# Mutating a Nanobody Against a MoaB/Mog Domain-Containing Protein

The target is a MoaB/Mog domain-containing protein from Gammaproteobacteria, and the sequence shown may be one domain of it.

Target: MKIGALIIGDEILSGKRQDRHFAFLQSILADRGLELSWTIIVGDDAQQLERVIRFSMTSPDLVFSFGGIGATPDDRTRQTVALVKQVGIKPHPDAVREIEAQYGDSAYPNRILMGHLPEGSRIIPNPVNRVPGFSVDNHHFMPGFPEMAWPMVEWILDNNYQDLRDLSPRSERIITITKGRESDLLEIMNEIVDAFPNLLLSSLPHLGDVPYIELSLRGEDDDIEQAMTLMIAAIEKLGFEWSDHTAGNQ

The binder is a nanobody, numbered sequentially along the chain shown.

Starting design: EVQLQASGGGFVQPGGSLRLSCAASGATLSTYALGWFRQAPGKEREFVSAIVLLGGETHYYADSVKGRFTISRDNSKNTVYLQMNSLRAEDTATYYCAWAIGTRSGGLYEYWGQGTQVTVSS

The predicted pose of the binder on its target:
């Protein structure tokens, strides 16, 4: 299952507010042995938001969406999801109850709009102000405020995706290759990817006065050791030099 | 600039009926919700009824008025109504309308009328 993030808001694109959700998601997913596969930042424009939500919801991906679920006209996420899913918007009994409990009479006339959700939605409890987020399929829509959204992400992962955890140990080994070209290593890189489908190989060439290549293998320790042995043998056969730059072989 | 004019209040005996109106004037705007509130002397303002227009039309009523009051609207006149039947002495209050309206620049704004007096007494 791939995991994505939608970060919604004109204030993010303009730089009025710096996004903090990407780094948070990366961290909370890593704690569970998971990785973020993609992120899209989009503004509040209705047409652009529809394109992005339609793209996202045509996949089976697990998606965390931040922003656009407040009570203002710029909060278009609820309506856009309903449009993409071809369902109506209806009062959700649990969402209406939570908003009424939080605001009493001041829920009206406008705050109650936040309890009118795409038909078939499930709610996500908000521990800060009780105005819930909502879920449709594997898409989870939360407010843009970190103090609200981040506990809600943890709740979703712990309550709906407990079995998604990857408890396998993950390691990384990085080597530096000098006096060589990345193109000369493509064949051995392809052989390693084919022979070790559970490893992540990355190659990052560095330009400058003394060019070099950083080559990384990430995954299980035994696979890394075997694959790196093959890689180093190929490097030495070509007459290139290598070193263990962050030599974490202990 | 949006202005709300509430009208239709007056004196009525217990068991009687009144119909309140609230007309909105000003720039053309998108209405998301509209409603009625009331305040009796020495008490805090309380919710009476609302219409929410997001995803169609949903009507909300305070428990104290369910079955007796009916909220409705006329889009062509930018007017909301409150039909009040089976009135009781405890319905005596100043009644205020409120509209939640969006603008071209974004944002959702609450606008309040000045109120109309309803007095239920024999």
């Amino acid at each position: 299952m791939k995991i994505g993030a939608l970060i919604i808001g004109d204030e993010i694109l303009s730089g009025k507010r710096q996004d903090r959700h990407f780094a948070f998601l990366q961290s909370i997913l890593a704690d569970r042995g998971l990785e973020l596969s993609w992120t899209i930042i989009v503004g509040d424009d209705a047409q652009q938001l529809e394109r992005v939500i339609r793209f996202s919801m045509t996949s089976p991906d697990l998606v965390f969406s931040f922003g656009g679920i407040g009570a203002t006209p710029d909060d278009r996420t609820r309506q856009t999801v309903a449009l993409v899913k071809q369902v109506g918007i209806k009062p959700h009994p649990d969402a209406v109850r939570e908003i009424e409990a939080q605001y009493g009479d001041s829920a009206y006339p406008n705050r109650i709009l936040m309890g009118h959700l795409p038909e078939g939605s499930r709610i996500i409890p908000n521990p800060v102000n009780r105005v819930p987020g909502f879920s449709v399929d594997n898409h989870h829509f939360m407010p843009g405020f970190p103090e609200m959204a981040w506990p809600m992400v943890e709740w979703i992962l712990d309550n709906n995706y407990q079995d998604l955890r990857d408890l396998s140990p993950r390691s990384e080994r990085i080597i530096t290759i000098t006096k060589g070209r990345e193109s000369d290593l493509l064949e051995i890189m392809n052989e390693i990817v084919d022979a070790f489908p559970n490893l992540l190989l990355s190659s990052l060439p560095h330009l400058g006065d003394v060019p070099y290549i950083e080559l990384s293998l990430r995954g299980e320790d035994d696979d890394i050791e075997q694959a790196m042995t093959l890689m180093i043998a190929a490097i030495e056969k070509l007459g290139f030099e290598w070193s263990d730059h962050t030599a974490g072989n202990q | 600039e949006v202005q709300l004019q509430a009208s239709g209040g007056g004196f009525v005996q217990p068991g009687g009926s009144l119909r309140l109106s609230c007309a909105a004037s000003g720039a053309t705007l998108s209405t998301y919700a509209l409603g009625w509130f009331r305040q009796a002397p020495g008490k805090e303002r309380e919710f009476v009824s609302a219409i929410v227009l997001l995803g169609g039309e949903t009507h909300y009523y305070a428990d104290s008025v369910k079955g007796r009051f009916t909220i409705s609207r006329d889009n062509s006149k930018n007017t909301v109504y409150l039909q009040m039947n089976s009135l009781r002495a405890e319905d005596t209050a100043t009644y205020y309308c409120a509209w939640a309206i969006g603008t071209r620049s974004g944002g959702l704004y609450e606008y309040w009328g000045q109120g109309t007096q309803v007095t239920v007494s024999s």

Nothing here has been measured at the bench: the structures and the outcomes are all computed predictions.

## Trial 1: Leu108 to Gln

We begin with Leu108 to Gln, in CDR3. The complex between the target and this variant is predicted to bind less tightly than the starting design, so the start remains the working design. Leu108 lies against the target's Thr72 and Pro73. With Gln there, the model can't place the complex with confidence, so we have no new contacts to read. A likely reason is that a polar side chain is a poor swap for a greasy one beside a proline.

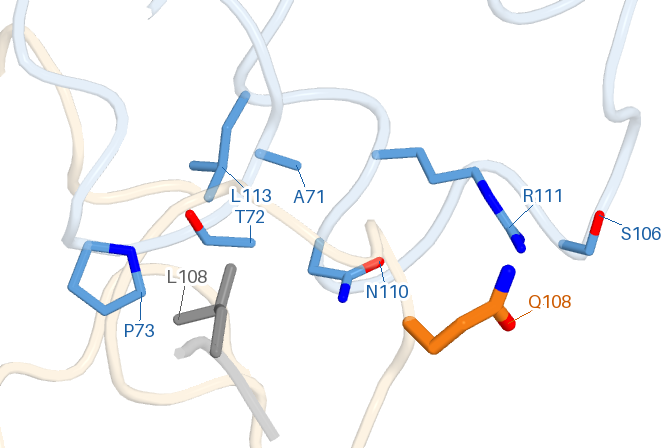
Close-up of Leu108 to Gln laid onto the earlier design's pose, with the old side chain in gray, the new one in orange and target residues including Thr72, Pro73 and Asn110 in blue. Only one of the repeated predictions is pictured each time, with dashes for its possible hydrogen bonds; the text goes by what most predictions agree on, which may be fewer bonds.

## Trial 2: Gly55 to Arg

Now to CDR2, and Gly55 to Arg. Swapping it in is predicted to leave the binder a much weaker partner for the target, and the working design stands. Gly55 makes only slight contact with the target's Ile89. The Arg variant gets no trustworthy placement. Perhaps a long, charged side chain simply sits badly where a bare glycine met a nonpolar isoleucine.

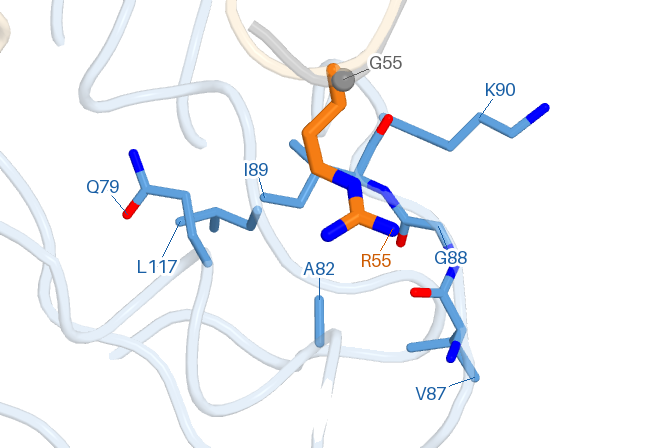
Close-up of Gly55 to Arg laid onto the earlier design's pose, with target residues including Gln79, Ile89 and Leu117.

## Trial 3: Ala50 to Gly

Next is the binder carrying Ala50 to Gly, which is predicted to fall far short of the working design, so we don't keep it. Ala50 is also in CDR2, and its small side chain just grazes the target's Tyr108. Glycine takes even that away, and the model loses confidence in the pose. The missing methyl group may matter, though so light a contact hardly accounts for so large a drop.

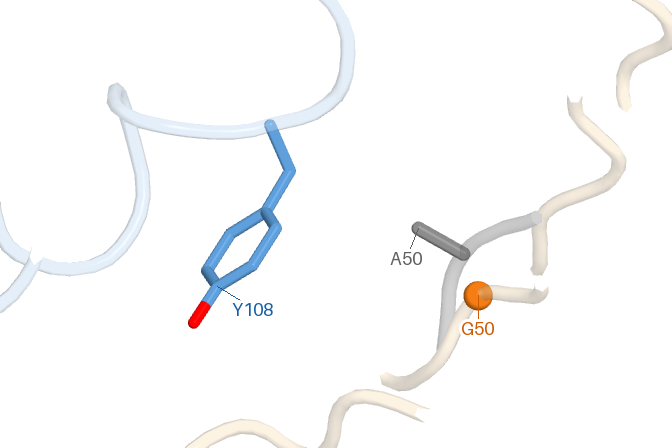
Close-up of Ala50 to Gly, with the target's Tyr108.

## Trial 4: Gly107 to Asp

Back to CDR3, for Gly107 to Asp. The predicted effect on target engagement is a large gain over the working design, so Asp107 is carried forward. Yet look at the contacts. Gly107 only brushes the target's Pro73, and Asp107 does the same. Elsewhere, the binder's Leu54 even loses its packing against the target's His116. The contacts don't explain this result, and we should say so plainly.

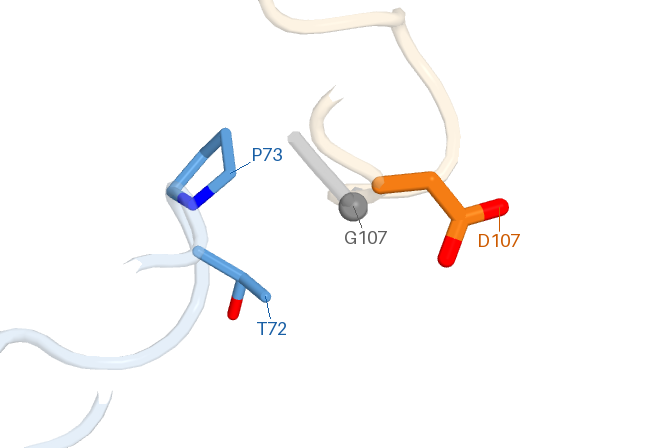
Close-up of Gly107 to Asp, with the target's Thr72 and Pro73.

## Trial 5: Leu54 to Asp and Leu108 to Gly

Here two mutations arrive together: Leu54 to Asp in CDR2 and Leu108 to Gly in CDR3. The complex between the target and this double variant is predicted to bind far less tightly than the working design, which stays as it was.

Leu54 rests against the target's Gln79 and Leu113, and Asp54 keeps only Leu113. Leu108 covers Thr72, Pro73 and Asn110, while Gly108 has just faint contact with Pro109 and Asn110. The pose shifts too, and the binder's Phe37 loses Tyr108 and Pro109. New contacts from Tyr32 and Tyr109 don't make up the difference. Both mutations remove greasy surface, which may be the trouble, but we can't divide the blame between them.

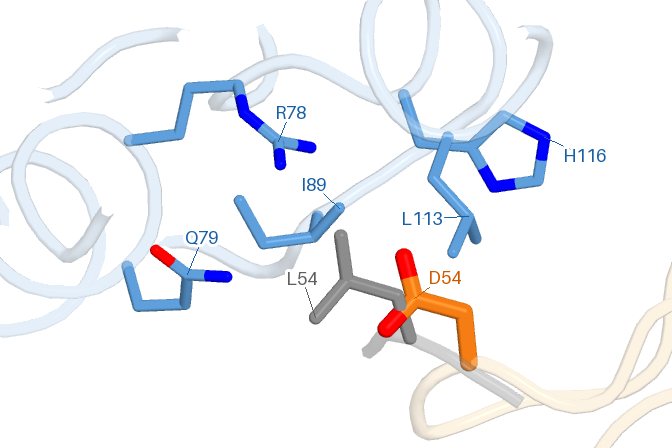
Close-up of Leu54 to Asp, with target residues including Gln79, Ile89, Leu113 and His116.

## Trial 6: Leu108 to Gln

Leu108 to Gln comes round again, this time with Asp107 beside it. Swapping it in is predicted to leave a much weaker binder of the target, so Leu108 stays. The leucine lies against the target's Thr72, Pro73 and Asn110. Gln108 has only glancing contact with Ala71, Thr72 and Asn110, and no hydrogen bond appears. It seems the polar side chain gives up nonpolar contact here and gets nothing polar in return.

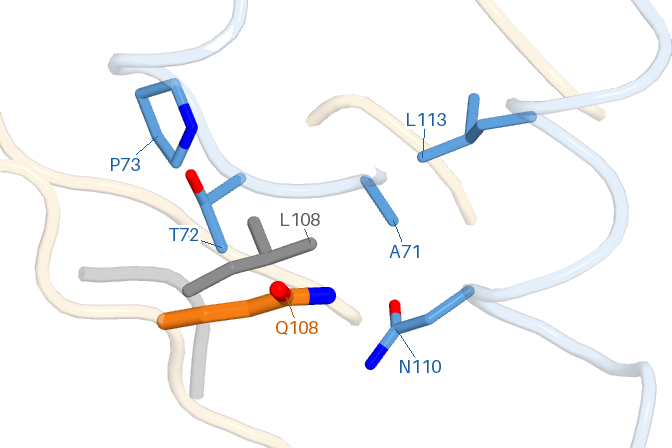
Close-up of Leu108 to Gln, with target residues including Thr72, Pro73 and Asn110.

## Trial 7: Ala33 to Asn and Arg104 to Glu

Another pair: Ala33 to Asn in CDR1 and Arg104 to Glu in CDR3. The binder carrying both is predicted to outperform the working design, and both are carried forward.

Ala33 rests on the target's Pro109. Asn33 still does, and its side chain adds a hydrogen bond to that residue's backbone. Arg104 has no steady contact with the target, whereas Glu104 lies along Gly67, Ile69, Gly70 and Pro143 and hydrogen-bonds to the backbone of Gly68, Ile69 and Gly144. One blemish is that Glu104 sits near the target's Asp75, a like charge.

The whole pose shifts as well. Ala50 now meets Pro109, while Leu108 lets go of Pro73. The new polar contacts may well help, but nothing here separates the two mutations.

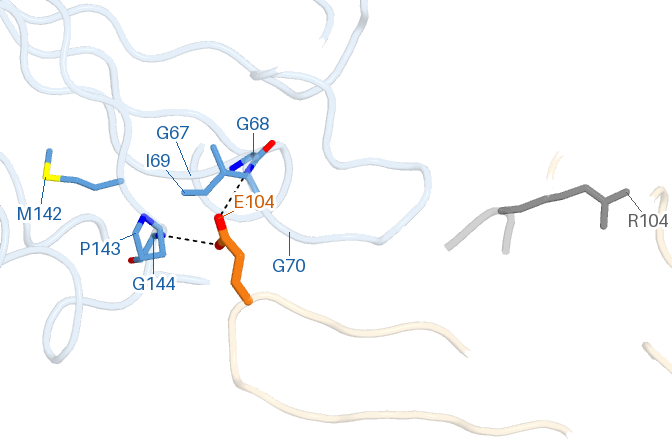
Close-up of Arg104 to Glu, the old binder laid onto the new pose, with target residues including Gly68, Ile69, Pro143 and Gly144.

## Trial 8: Ala100 to Phe and Ser105 to Ile

Staying in CDR3, we have Ala100 to Phe together with Ser105 to Ile. Their predicted effect on target engagement is a large loss relative to the working design, so neither is kept.

The surprise is that contact grows at both sites. Phe100 packs against the target's Pro109 and Asn110 and keeps the backbone hydrogen bond to Asn110. Ile105 keeps Phe145 and adds Met148. Meanwhile the binder's Phe37 loses Tyr108, and Gly102 loses its backbone hydrogen bond to Asn110. Two bulkier side chains may be crowding the loop, but that is a guess, and the pair can't be split.

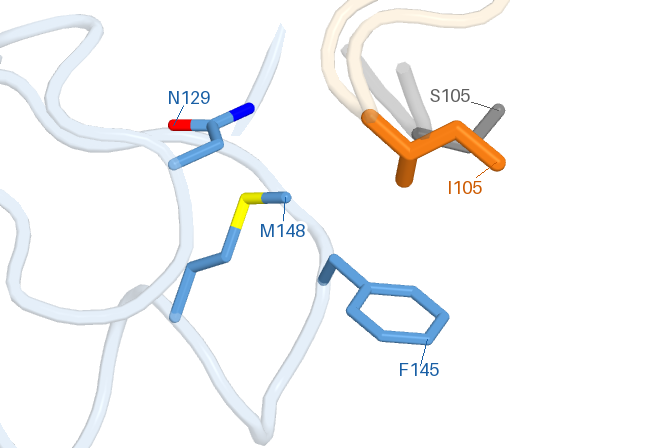
Close-up of Ser105 to Ile, with the target's Asn129, Phe145 and Met148.

## Trial 9: Ala50 to Asp

We return to position 50 in CDR2, with Ala50 to Asp. The complex between the target and this variant is predicted to bind far less tightly than the working design, and Ala50 remains. In the shifted pose, Ala50 nestles against the target's Tyr108 and Pro109. Asp50 leaves the model without a reliable pose. A likely reading is that a charged group fares poorly against a tyrosine ring and a proline.

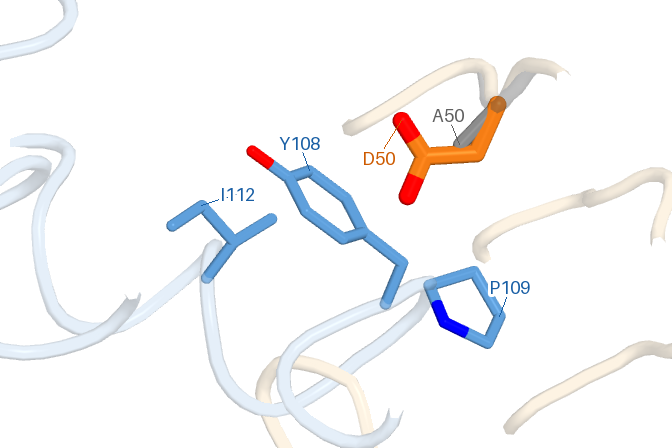
Close-up of Ala50 to Asp laid onto the earlier design's pose, with the target's Tyr108, Pro109 and Ile112.

## Trial 10: Ile101 to Val

This one is a gentle mutation, Ile101 to Val in CDR3. Swapping it in is predicted to leave a weaker binder of the target, so the isoleucine stays. Ile101 rests on the target's Thr72, and Val101 does too. The list of contacts doesn't change. Valine is slightly smaller, so it may fill the space less well, but that is as far as the evidence goes.

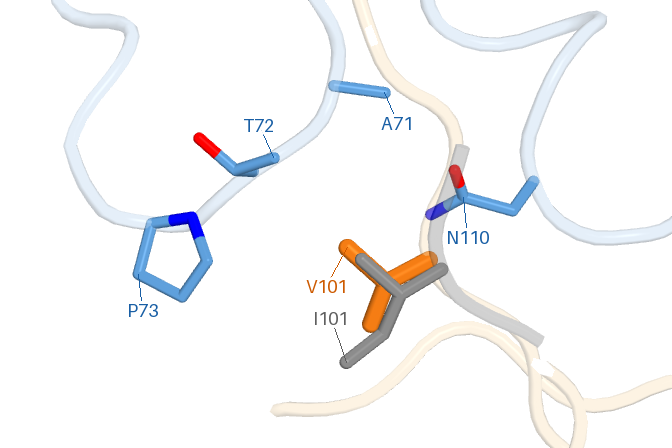
Close-up of Ile101 to Val, with target residues including Ala71, Thr72 and Asn110.

## Trial 11: Gly35 to Pro and Gly55 to Asn

Two glycines change at once: Gly35 to Pro in CDR1 and Gly55 to Asn in CDR2. The binder carrying both is predicted to underperform the working design by a wide margin, and both glycines are retained. Gly35 lightly touches the target's Pro109, and Gly55 lightly touches Ile89. With both replaced, no pose can be trusted. Each mutation adds bulk where there was none, which may be the problem, but we can't say which one matters more.

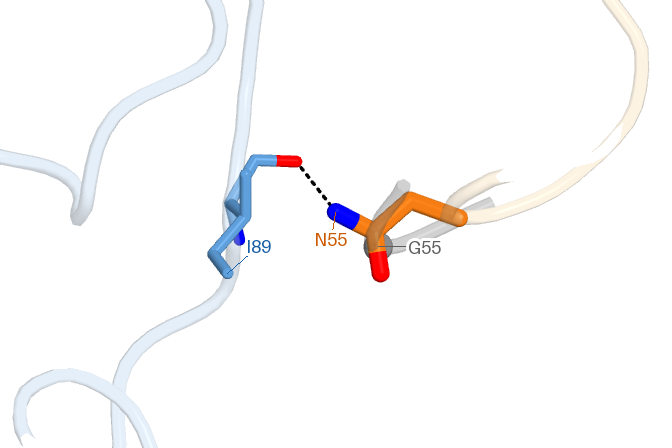
Close-up of Gly55 to Asn, with the target's Ile89.

## Trial 12: Gly35 to Ser

Now position 35 alone, with Gly35 to Ser. The predicted effect on target engagement is a large loss relative to the working design, which keeps its glycine. Ser35 actually rests more firmly on the target's Pro109 than Gly35 does. So more contact comes with a worse prediction. Perhaps there is little room here for even a small side chain.

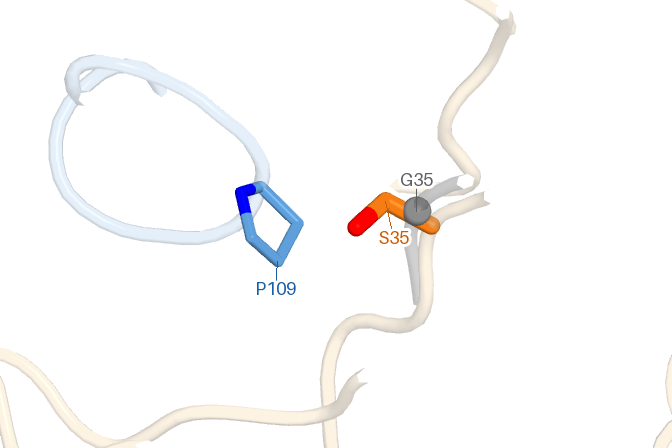
Close-up of Gly35 to Ser, with the target's Pro109.

## Trial 13: Trp99 to Leu

Trp99 to Leu, in CDR3, is an odd case. The complex between the target and this variant is predicted to bind less tightly than the working design, so Trp99 stays. Neither side chain holds a steady contact with the target. The binder's Leu54 even gains a backbone hydrogen bond to the target's His116. The contacts don't explain the loss. The tryptophan may matter inside the nanobody itself, but we can't see that here.

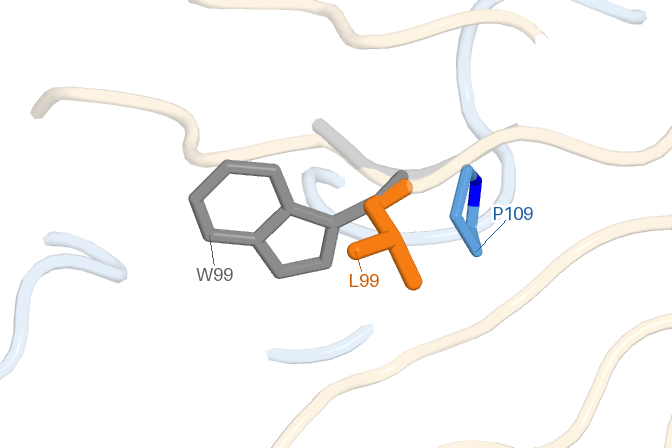
Close-up of Trp99 to Leu, with the target's Pro109.

## Trial 14: Leu54 to Phe

In CDR2 again, we try Leu54 to Phe. Swapping it in is predicted to leave an about equally good binder of the target, and the working design keeps its leucine. Leu54 covers the target's Gln79, Ile89, Leu113 and His116. Phe54 covers the same four and reaches Arg78 as well, while the binder's Val52 loses Leu113. Both side chains are large and nonpolar, which probably explains why they come out level.

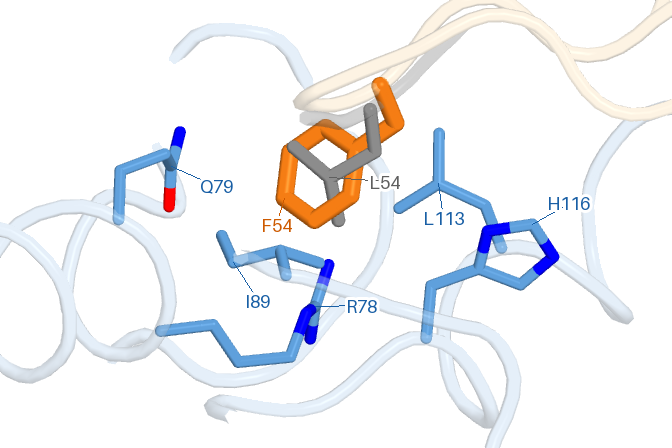
Close-up of Leu54 to Phe, with the target's Arg78, Gln79, Ile89, Leu113 and His116.

## Trial 15: Leu108 to Val

Position 108 in CDR3 returns, now as Leu108 to Val. The binder carrying it is predicted to roughly match the working design, and Leu108 is kept. Since the pose shifted, this leucine lies against the target's Arg111, no longer against Thr72 and Pro73. Val108 makes the same contact. One modest nonpolar side chain replaces another, and little seems to change.

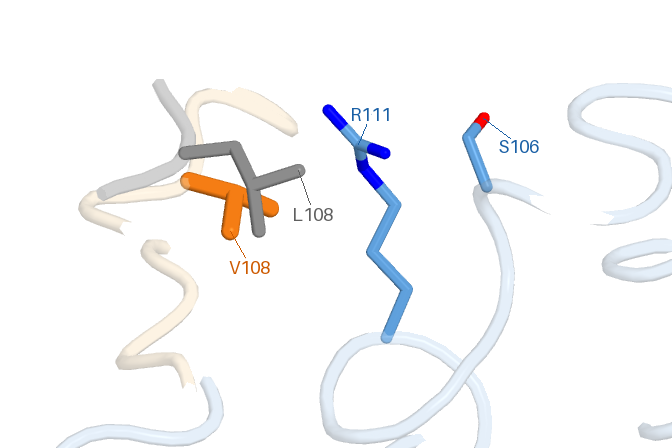
Close-up of Leu108 to Val, with the target's Ser106 and Arg111.

## Trial 16: Val52 to His

Next door to the Leu54 patch, in CDR2, is Val52 to His. The predicted effect on target engagement is a large loss relative to the working design, so Val52 stays. Val52 sits against the target's Ile112, Leu113 and His116. His52 keeps the first two, loses His116, and picks up Pro109, including a hydrogen bond to its backbone. That new bond doesn't rescue the prediction, perhaps because a polar ring suits this largely nonpolar patch less well than valine.

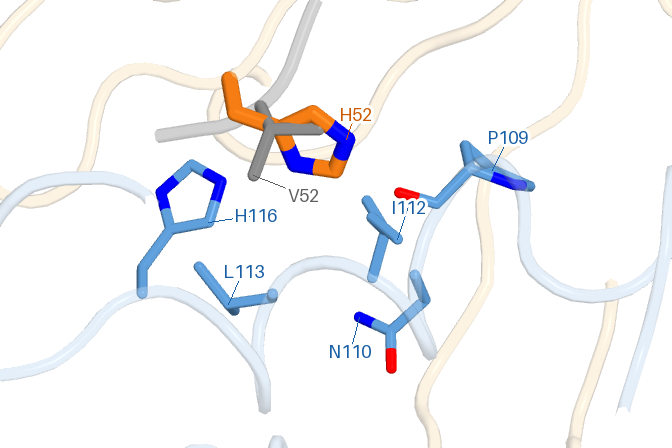
Close-up of Val52 to His, with the target's Pro109, Asn110, Ile112, Leu113 and His116.

## Trial 17: Leu108 to Gln

And once more, Leu108 to Gln, in the shifted pose. The complex between the target and this variant is predicted to bind more tightly than the working design, so Gln108 is carried forward.

Leu108 touches only the target's Arg111. Gln108 lies against Asn110 and Arg111, and its side chain hydrogen-bonds to the backbone of Ser106, Tyr108, Asn110 and Arg111. There are losses too: Ala50 leaves Tyr108, and Ile101 leaves Thr72. Still, the same mutation that finds no polar partners in Trial 6 finds several here, which plausibly accounts for the reversal.

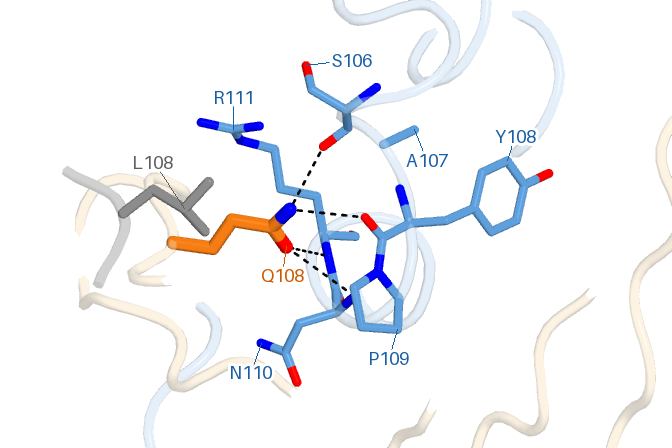
Close-up of Leu108 to Gln, with target residues including Ser106, Tyr108, Asn110 and Arg111.

## The Overall Best Design

The best design overall is the one from Trial 17. It carries Ala33 to Asn, Arg104 to Glu, Gly107 to Asp and Leu108 to Gln, and it is predicted to bind far better than the start.

Final design: EVQLQASGGGFVQPGGSLRLSCAASGATLSTYNLGWFRQAPGKEREFVSAIVLLGGETHYYADSVKGRFTISRDNSKNTVYLQMNSLRAEDTATYYCAWAIGTESGDQYEYWGQGTQVTVSS

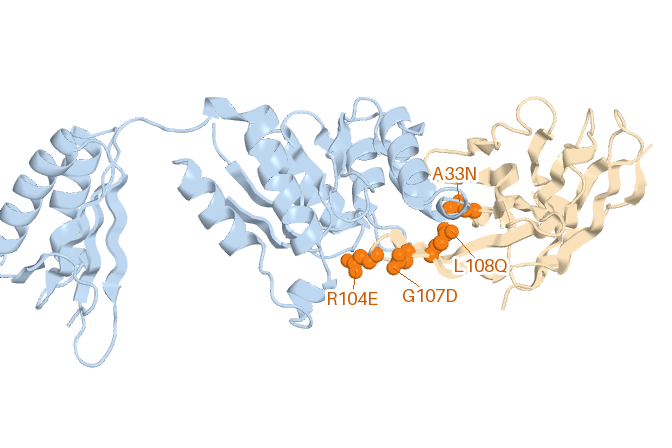
The whole final complex, with the target in pale blue, the binder in pale orange and the side chains that differ from the start as orange spheres.

## What This Target Wants from a Binder

The predictions favor a nonpolar CDR2 surface against the target's Ile89, Ile112, Leu113 and His116. Position 54 wants a large greasy side chain, and Leu and Phe come out level. Asp there fails, though only alongside a second mutation. Position 52 favors Val over His. Around this patch, the binder's Phe37, Phe47 and Tyr60 lie against Tyr108 and its neighbors, but no trial tests them.

Small residues matter too. Position 50 favors Ala over both Gly and Asp. Position 35 favors Gly over Ser, and position 55 favors Gly over Arg. Bulk or charge at these sites is best avoided.

In CDR3, the predictions favor Asp at 107, Ile at 101 and Trp at 99, even though the contacts don't show why. Asn33 and Glu104 help as a pair, with their shares unknown. In the final pose Glu104 sits near the target's Glu11, a like charge, so it deserves a second look. Larger side chains at 100 and 105 do badly together.

Position 108 carries the broadest lesson. Gln is predicted to hurt where it merely replaces greasy contact, and to help once the pose brings it to exposed backbone around Asn110 and Arg111. So when the pose moves, a rejected mutation is worth trying again.